# Editing a minibinder against the flagellar secretion chaperone FliS

The surface that this binder covers is almost entirely helical, with hydrophobic patches set among charged and polar side chains. It belongs to the flagellar secretion chaperone FliS from a Bdellovibrionales bacterium, and the 93-residue minibinder reaches across it with helices and long loops. All structures and effects on binding described here are computed predictions, not laboratory measurements.

Target sequence: MNNKKPINAYRTTQANTASRGTLLLMMYEGAIRFIRLAIAANEQGKHDEKLEKIKRARAIVQELQRTLDYEKGGSLAFQLDRLYGFVNNRLMRGSIEKEPKVLEEAIEVLQTLLGGWREAVQNFEHSDKAVQKTNK

Starting binder sequence: MSKEEMEKLLKALKVIKKIKGLLAIRLPEDNKEYLRLFFGPDGLGDDDISDEEIDKAFAERKKKYPKRKDKDYESDEEALEEIKKILEEVAKE

Predicted structure:
Amino acid sequence: MNNKKPINAYRTTQANTASRGTLLLMMYEGAIRFIRLAIAANEQGKHDEKLEKIKRARAIVQELQRTLDYEKGGSLAFQLDRLYGFVNNRLMRGSIEKEPKVLEEAIEVLQTLLGGWREAVQNFEHSDKAVQKTNK
Amino acid sequence: MSKEEMEKLLKALKVIKKIKGLLAIRLPEDNKEYLRLFFGPDGLGDDDISDEEIDKAFAERKKKYPKRKDKDYESDEEALEEIKKILEEVAKE
Repeated sequence: MNNKKPINAYRTTQANTASRGTLLLMMYEGAIRFIRLAIAANEQGKHDEKLEKIKRARAIVQELQRTLDYEKGGSLAFQLDRLYGFVNNRLMRGSIEKEPKVLEEAIEVLQTLLGGWREAVQNFEHSDKAVQKTNK
Repeated sequence: MSKEEMEKLLKALKVIKKIKGLLAIRLPEDNKEYLRLFFGPDGLGDDDISDEEIDKAFAERKKKYPKRKDKDYESDEEALEEIKKILEEVAKE
């Protein structure tokens, strides 16, 4: 069963069937993971690897920007876009600077937003399940 | 960034506006590029994704899904001021 499915197939199935909230959390986790890998590569003097991981992280953050629906999201969509722009700026600076401080700032913003999204998604799913059970 | 990371990013944008934040998110219909993005090398995904395949996927997504231009900051102070403006807006709402 899981012996015959590669890890890639499991992750692919999970992503394809994930709720919007879960997929969003995966995007955040991916970006944060790549930034952490960039910091680790920086500490090891592996500058090509650092730049590669920053590129990957930045692509995810830009994709977060592309998911924004300004008509439905209103001010929040604009606020998120501006926060993502700050993160992009920190990532670009991090590709040049030897100190990882700006990369750590990028992680802090993403990690904090991730925490908020996790709480919000968790509360929504909990409430939705309760309503669903009572209204059968 | 501090001031306790701007009060934990104004308590995670007031718990992402109590889930109305999902209205701000429009996911692409085609999830294959997302799978490459999230689960490519070191993302526990397809090990065979090359940098060129990733660059191509991002280039195509840029064309398909436009985004607003990022603000260019001339200094760290300018960047932090933008964060403060965002948080002030959220606090007023």

Each mutant is made from the best design so far and compared with it. Edits always refer to the binder.

## 1. Mutant D51Y/Y73N

Would D51Y/Y73N be expected to make this binder worse or better at binding FliS? Far worse. In the starting binder, Asp51 in helix 3 sits near the like-charged target Glu52, and loop residue Tyr73 rests against target Asn89. Removing a repulsion sounds helpful, yet the mutant cannot be placed reliably on the target. Neither edit can be blamed alone, and both are dropped.

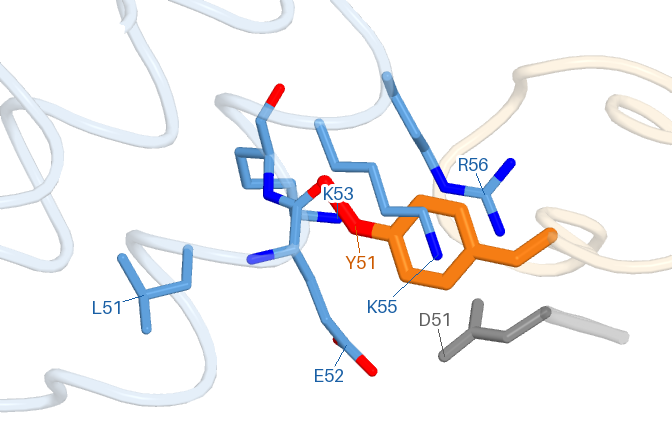
D51Y is shown with the old side chain in gray, the new one in orange, and target Leu51, Glu52, Lys53, Lys55 and Arg56 in blue. These views use one predicted model apiece and draw its polar contacts as dashes; the description keeps to bonds found in a majority of the models.

## 2. Mutant G45N

Which way does predicted affinity move with G45N? It stays about where it is. The binder's loop residue Gly45 only grazes target Asn8, and asparagine finds no lasting partner, so the added amide appears to offer little. The starting design stays.

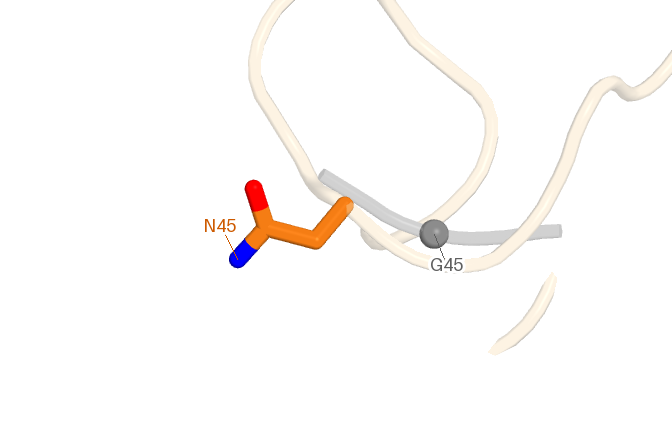
G45N is shown with the old binder laid onto the new pose and no target residue near enough to draw.

## 3. Mutant E5S/L27I

Relative to the best design so far, is E5S/L27I modelled as a tighter or a looser binder? Tighter. Both edits lie in binder loops. Glu5 holds a negative charge near target Glu108, whereas serine hydrogen-bonds to it. Ile27 meets the same target residues as leucine, Arg20, Leu23 and Thr67, with a side chain that branches closer to the backbone.

Nearby, binder Ile25 and Pro28 gain contacts with target Arg20 and Thr67, respectively. Either charge relief or a better-seated loop could explain the gain, and this mutant does not separate them. Both edits are carried forward.

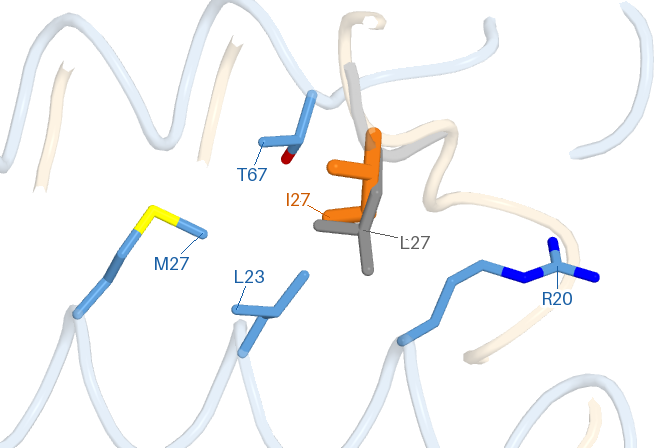
L27I is shown with target Arg20, Leu23, Met27 and Thr67.

## 4. Mutant K32Q/Y65R

Should we expect K32Q/Y65R to bind worse than the best design so far? Yes, far worse. Position 32 in binder helix 2 touches target Leu23 as either lysine or glutamine. The binder's loop residue Tyr65 lies against target Arg66 and hydrogen-bonds to it through the backbone, while Arg65 hardly reaches it. Repulsion between the arginines is plausible, though the two edits are not tested apart. Neither is kept.

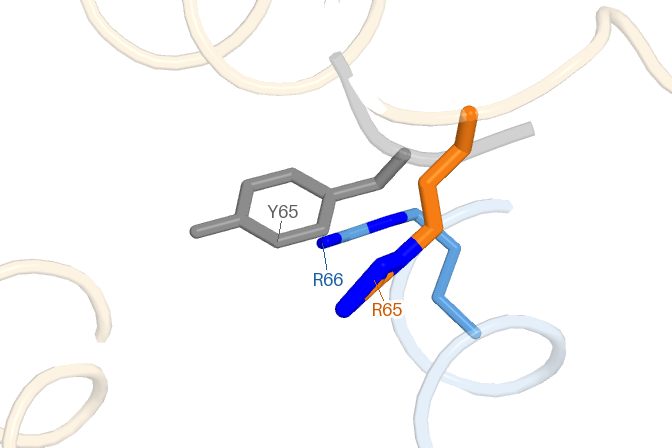
Y65R is shown with target Arg66.

## 5. Mutant K17E

Would K17E make predicted binding worse or better? Neither. The binder's loop residue Lys17 leans on target Leu76, and glutamate only brushes it. Tolerance of a charge reversal suggests that the positive charge matters little here. Lys17 stays.

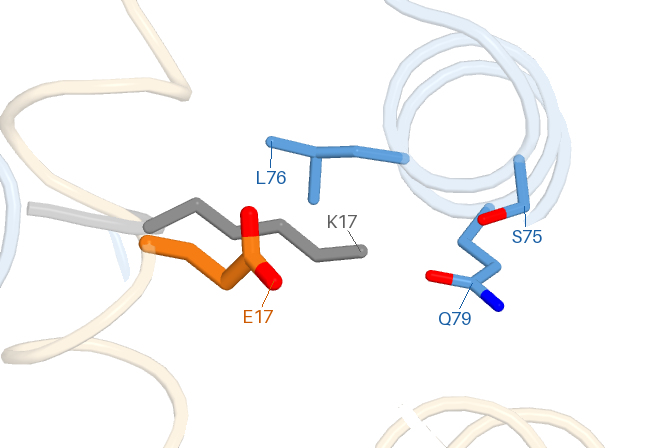
K17E is shown with target Ser75, Leu76 and Gln79.

## 6. Mutant R68Y/E93V

In which direction does computed affinity go with R68Y/E93V? Sharply downward. The binder's loop residue Arg68 contacts target Tyr70 and Phe78 and forms a salt bridge with target Asp81. Tyrosine instead meets target Gln62 and Gln65, hydrogen-bonding to the latter. At the binder's C-terminus, valine loses the hydrogen bonds that Glu93 makes to target Ser75 and Gln79.

The binder also shifts on the target. Either set of lost interactions could contribute, and both edits are discarded.

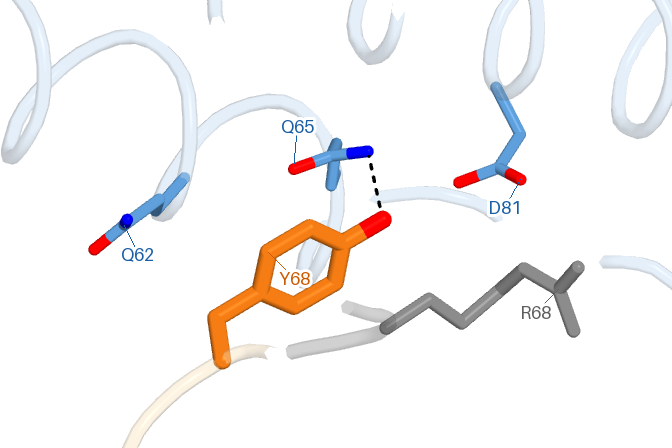
R68Y is shown with target Gln62, Gln65 and Asp81, with the old binder laid onto the new pose.

## 7. Mutant D70G

Is D70G predicted to bind more tightly or more loosely than the best design so far? More loosely. Although the binder's loop residue Asp70 sits near the like-charged target Asp81, it hydrogen-bonds to target Gln65 and Asn88 and touches target Gly85. Glycine keeps none of these contacts and makes a backbone more flexible. The lost bonds probably outweigh any charge relief, and Asp70 stays.

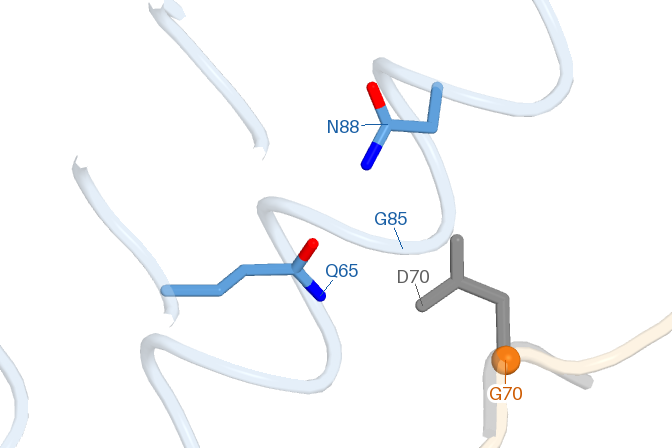
D70G is shown with target Gln65, Gly85 and Asn88.

## 8. Mutant R68K

In deciding what to keep, should we expect R68K to weaken binding? No, it comes out about the same. Lysine in this binder loop still lies against target Tyr70, Phe78 and Asp81, although the salt bridge disappears. A long, positive side chain may be enough here without that particular bridge. The edit is not adopted.

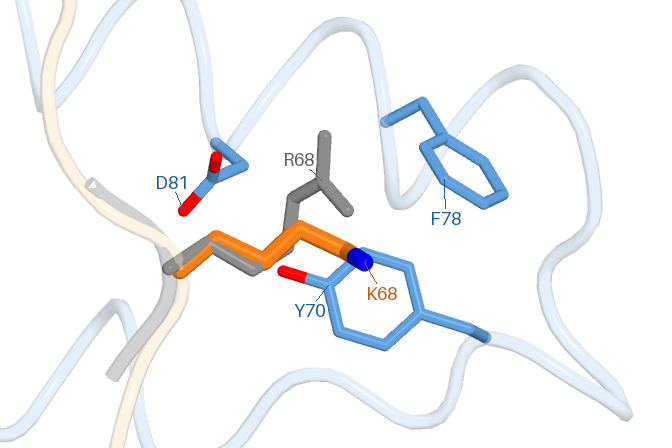
R68K is shown with target Tyr70, Phe78 and Asp81.

## 9. Mutant I25W/Y73I

Would I25W/Y73I make modelled binding worse or better? Much worse. The binder's loop residue Ile25 nestles against target Arg20, Leu24 and Trp117, with a backbone hydrogen bond to that arginine, while binder Tyr73 meets target Asn89. The mutant has no dependable placement, so its contacts cannot be read. Tryptophan may be too bulky, but losing Tyr73, as in mutant 1, could also matter. Both edits are dropped.

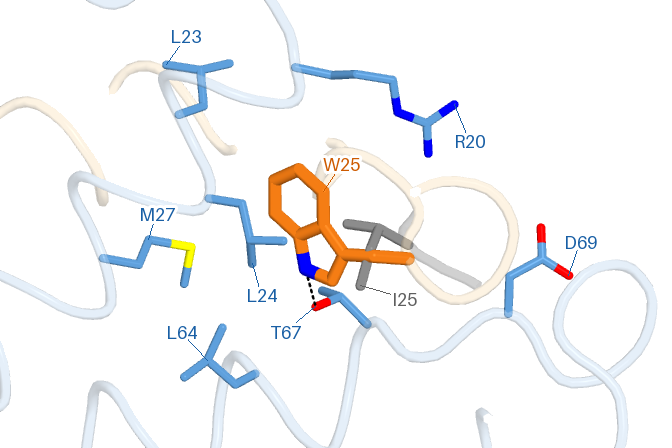
I25W is shown with target Arg20, Leu23, Leu24, Met27, Leu64, Thr67 and Asp69.

## 10. Mutant K17R

Where does predicted affinity move with K17R? Essentially nowhere. Arginine preserves the charge in this binder loop but makes only a glancing contact with target Leu76, where lysine rests more fully. Together with K17E, this suggests a permissive position. Lys17 again stays.

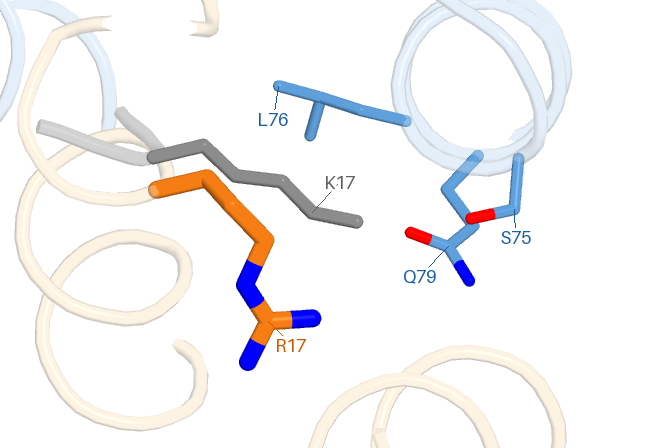
K17R is shown with target Ser75, Leu76 and Gln79.

## 11. Mutant Y65N

Against the best design so far, is Y65N computed to be tighter or looser? Looser. Asparagine in this binder loop still touches target Arg66, but the backbone hydrogen bond is gone, as it is with arginine in mutant 4. The tyrosine ring may help hold the loop where that bond can form. Tyr65 is retained.

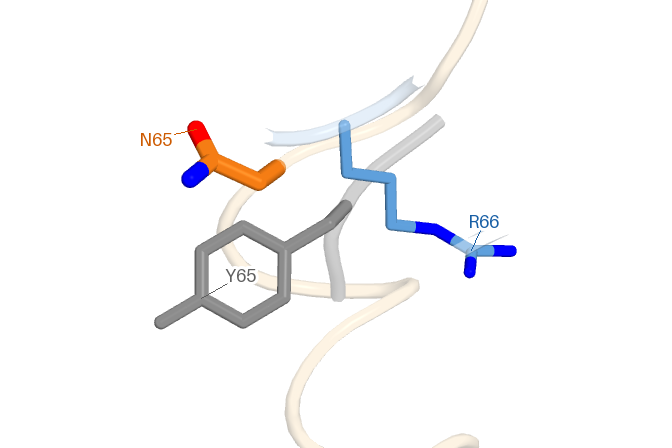
Y65N is shown with target Arg66.

## 12. Mutant I19N

Should I19N be expected to bind worse than the best design so far? No, it is predicted to bind better. The binder's loop residue Ile19 makes hydrophobic contacts with target Ala120, Val121 and Phe124. Asparagine trades them for a hydrogen bond with target Asn123, whose amide is a natural partner for its own.

The neighbors adjust too: binder Ile16 reaches target Leu76 and binder Lys17 hydrogen-bonds to target Gln79, although binder Leu22 loses its backbone bond to target Arg20. The gain may reflect both the new amide pairing and this resettling. I19N is carried forward with E5S/L27I.

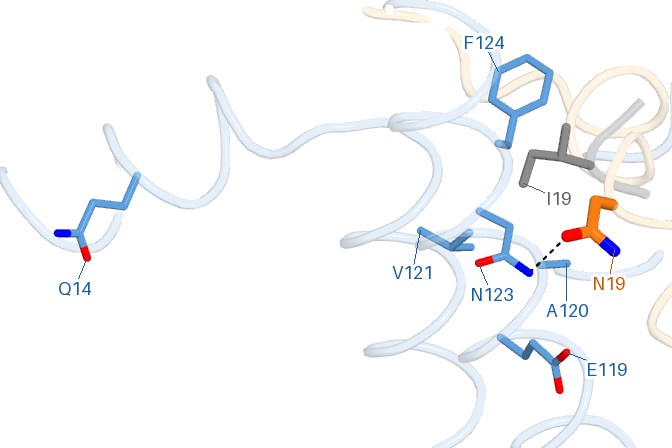
I19N is shown with target Gln14, Glu119, Ala120, Val121, Asn123 and Phe124.

## 13. Mutant E33K

Would E33K leave predicted binding worse or better? Neither. Glu33 in binder helix 2 only skims target Asn16, and lysine has no consistent partner. The position seems too peripheral for its charge to matter, and the edit is left out.

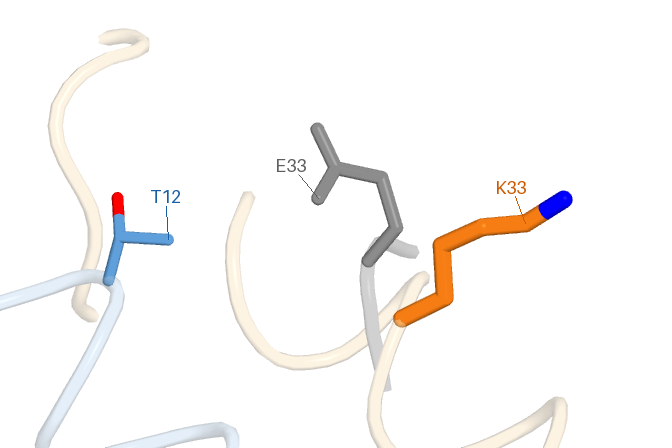
E33K is shown with target Thr12.

## 14. Mutant R26E

Which way does modelled affinity shift with R26E? It holds roughly steady. The binder's loop residue Arg26 makes a backbone-to-backbone hydrogen bond with target Thr67. Glutamate preserves it, despite bringing a like charge near target Asp69. This position probably works mainly through its backbone. Arg26 stays.

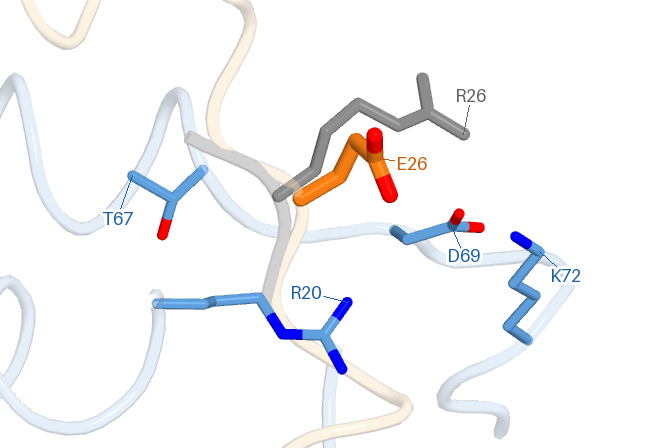
R26E is shown with target Arg20, Thr67, Asp69 and Lys72.

## 15. Mutant L13T/E82K

Is L13T/E82K a tighter or a looser predicted binder than the best design so far? Far looser. The binder's loop residue Leu13 sits against target Leu83 and Leu113, and Glu82 in binder helix 4 forms a salt bridge with target Arg82. Threonine offers less hydrophobic surface, and lysine would face a like charge. Either could do harm, but no reliable bound arrangement emerges to show how. Neither edit is kept.

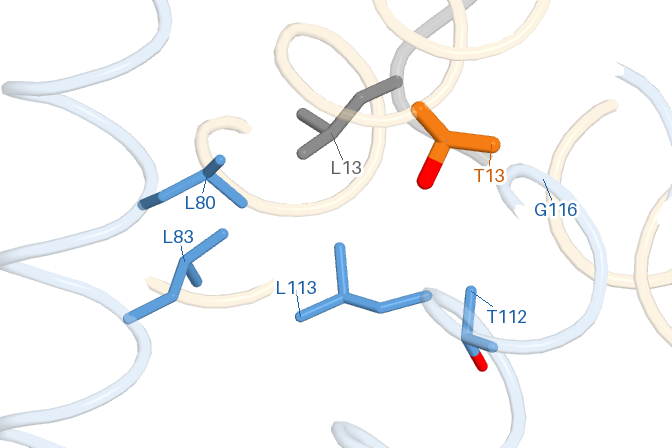
L13T is shown with target Leu80, Leu83, Thr112, Leu113 and Gly116.

## 16. Mutant R68K/I86A

Should we expect weaker binding from R68K/I86A? Yes, weaker than the best design so far. Ile86 in binder helix 4 contacts target Gln79, Arg82 and Leu83, and the shorter alanine no longer reaches that leucine. The binder's Lys68 now only grazes target Tyr70, giving up arginine's contacts with target Phe78 and Asp81.

R68K alone is neutral in mutant 8, which points toward I86A. However, that test lacks I19N and lysine keeps more contacts there, so both edits may contribute. Both are dropped.

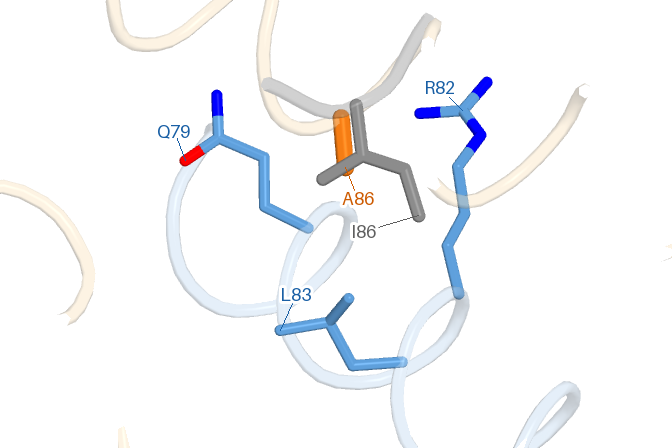
I86A is shown with target Gln79, Arg82 and Leu83.

## 17. Mutant S5E

Would S5E make computed binding worse or better? Neither. Restoring glutamate in this binder loop replaces serine's hydrogen bond to target Glu108 with a like-charge pairing, at no evident cost. This suggests that L27I supplies more of the gain in mutant 3, although the binder now also carries I19N. Ser5 stays.

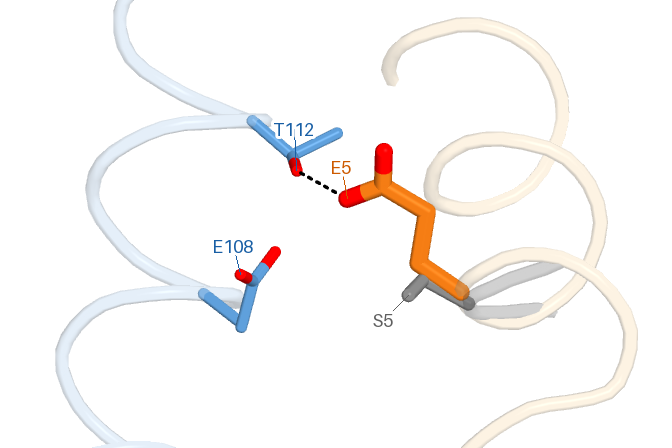
S5E is shown with target Glu108 and Thr112.

## The resulting design

The best design overall is mutant 12, which carries E5S/I19N/L27I. It is predicted to bind better than the starting design, and its interface is modelled with confidence.

Final binder sequence: MSKESMEKLLKALKVIKKNKGLLAIRIPEDNKEYLRLFFGPDGLGDDDISDEEIDKAFAERKKKYPKRKDKDYESDEEALEEIKKILEEVAKE

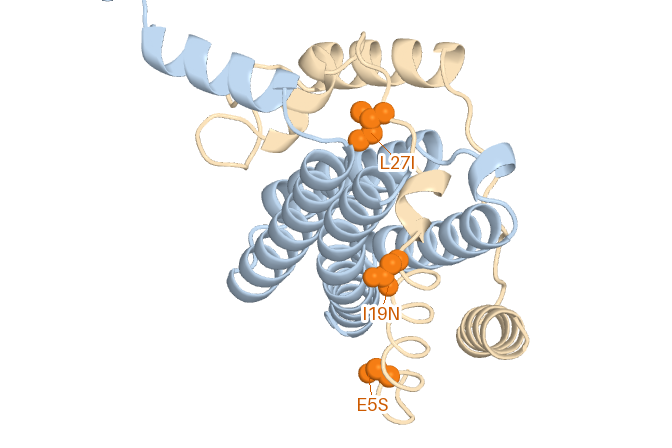
The whole final complex is shown with the target in pale blue, the binder in pale orange and the E5S/I19N/L27I side chains as orange spheres.

## What FliS wants from a binder

The predictions favor a design with hydrophobic side chains on the target's nonpolar patches. Binder Leu9 and Leu13 cover target Leu83 and Leu113, and binder Ile16, Leu22 and Ile25 gather around target Trp117. In binder helix 4, Ile83 meets target Phe86 and Ile86 reaches target Leu83. Isoleucine also appears to suit binder position 27. These preferences rest on modelled contacts and paired edits, so individual contributions remain uncertain.

Single edits give firmer support to three binder loop residues: asparagine at 19 to hydrogen-bond with target Asn123, tyrosine at 65 against target Arg66, and aspartate at 70 to hydrogen-bond with target Gln65 and Asn88. A long, positive side chain seems to suit binder position 68, while positions 5, 17, 26, 33 and 45 tolerate the substitutions tried.

The predictions argue against removing a hydrogen-bonding side chain merely because a like charge lies nearby. They also advise caution with changes seen in the losing pairs, including shrinking binder Leu13 or Ile86, enlarging Ile25, reversing the charge of Glu82, and replacing Asp51, Tyr73 or Glu93.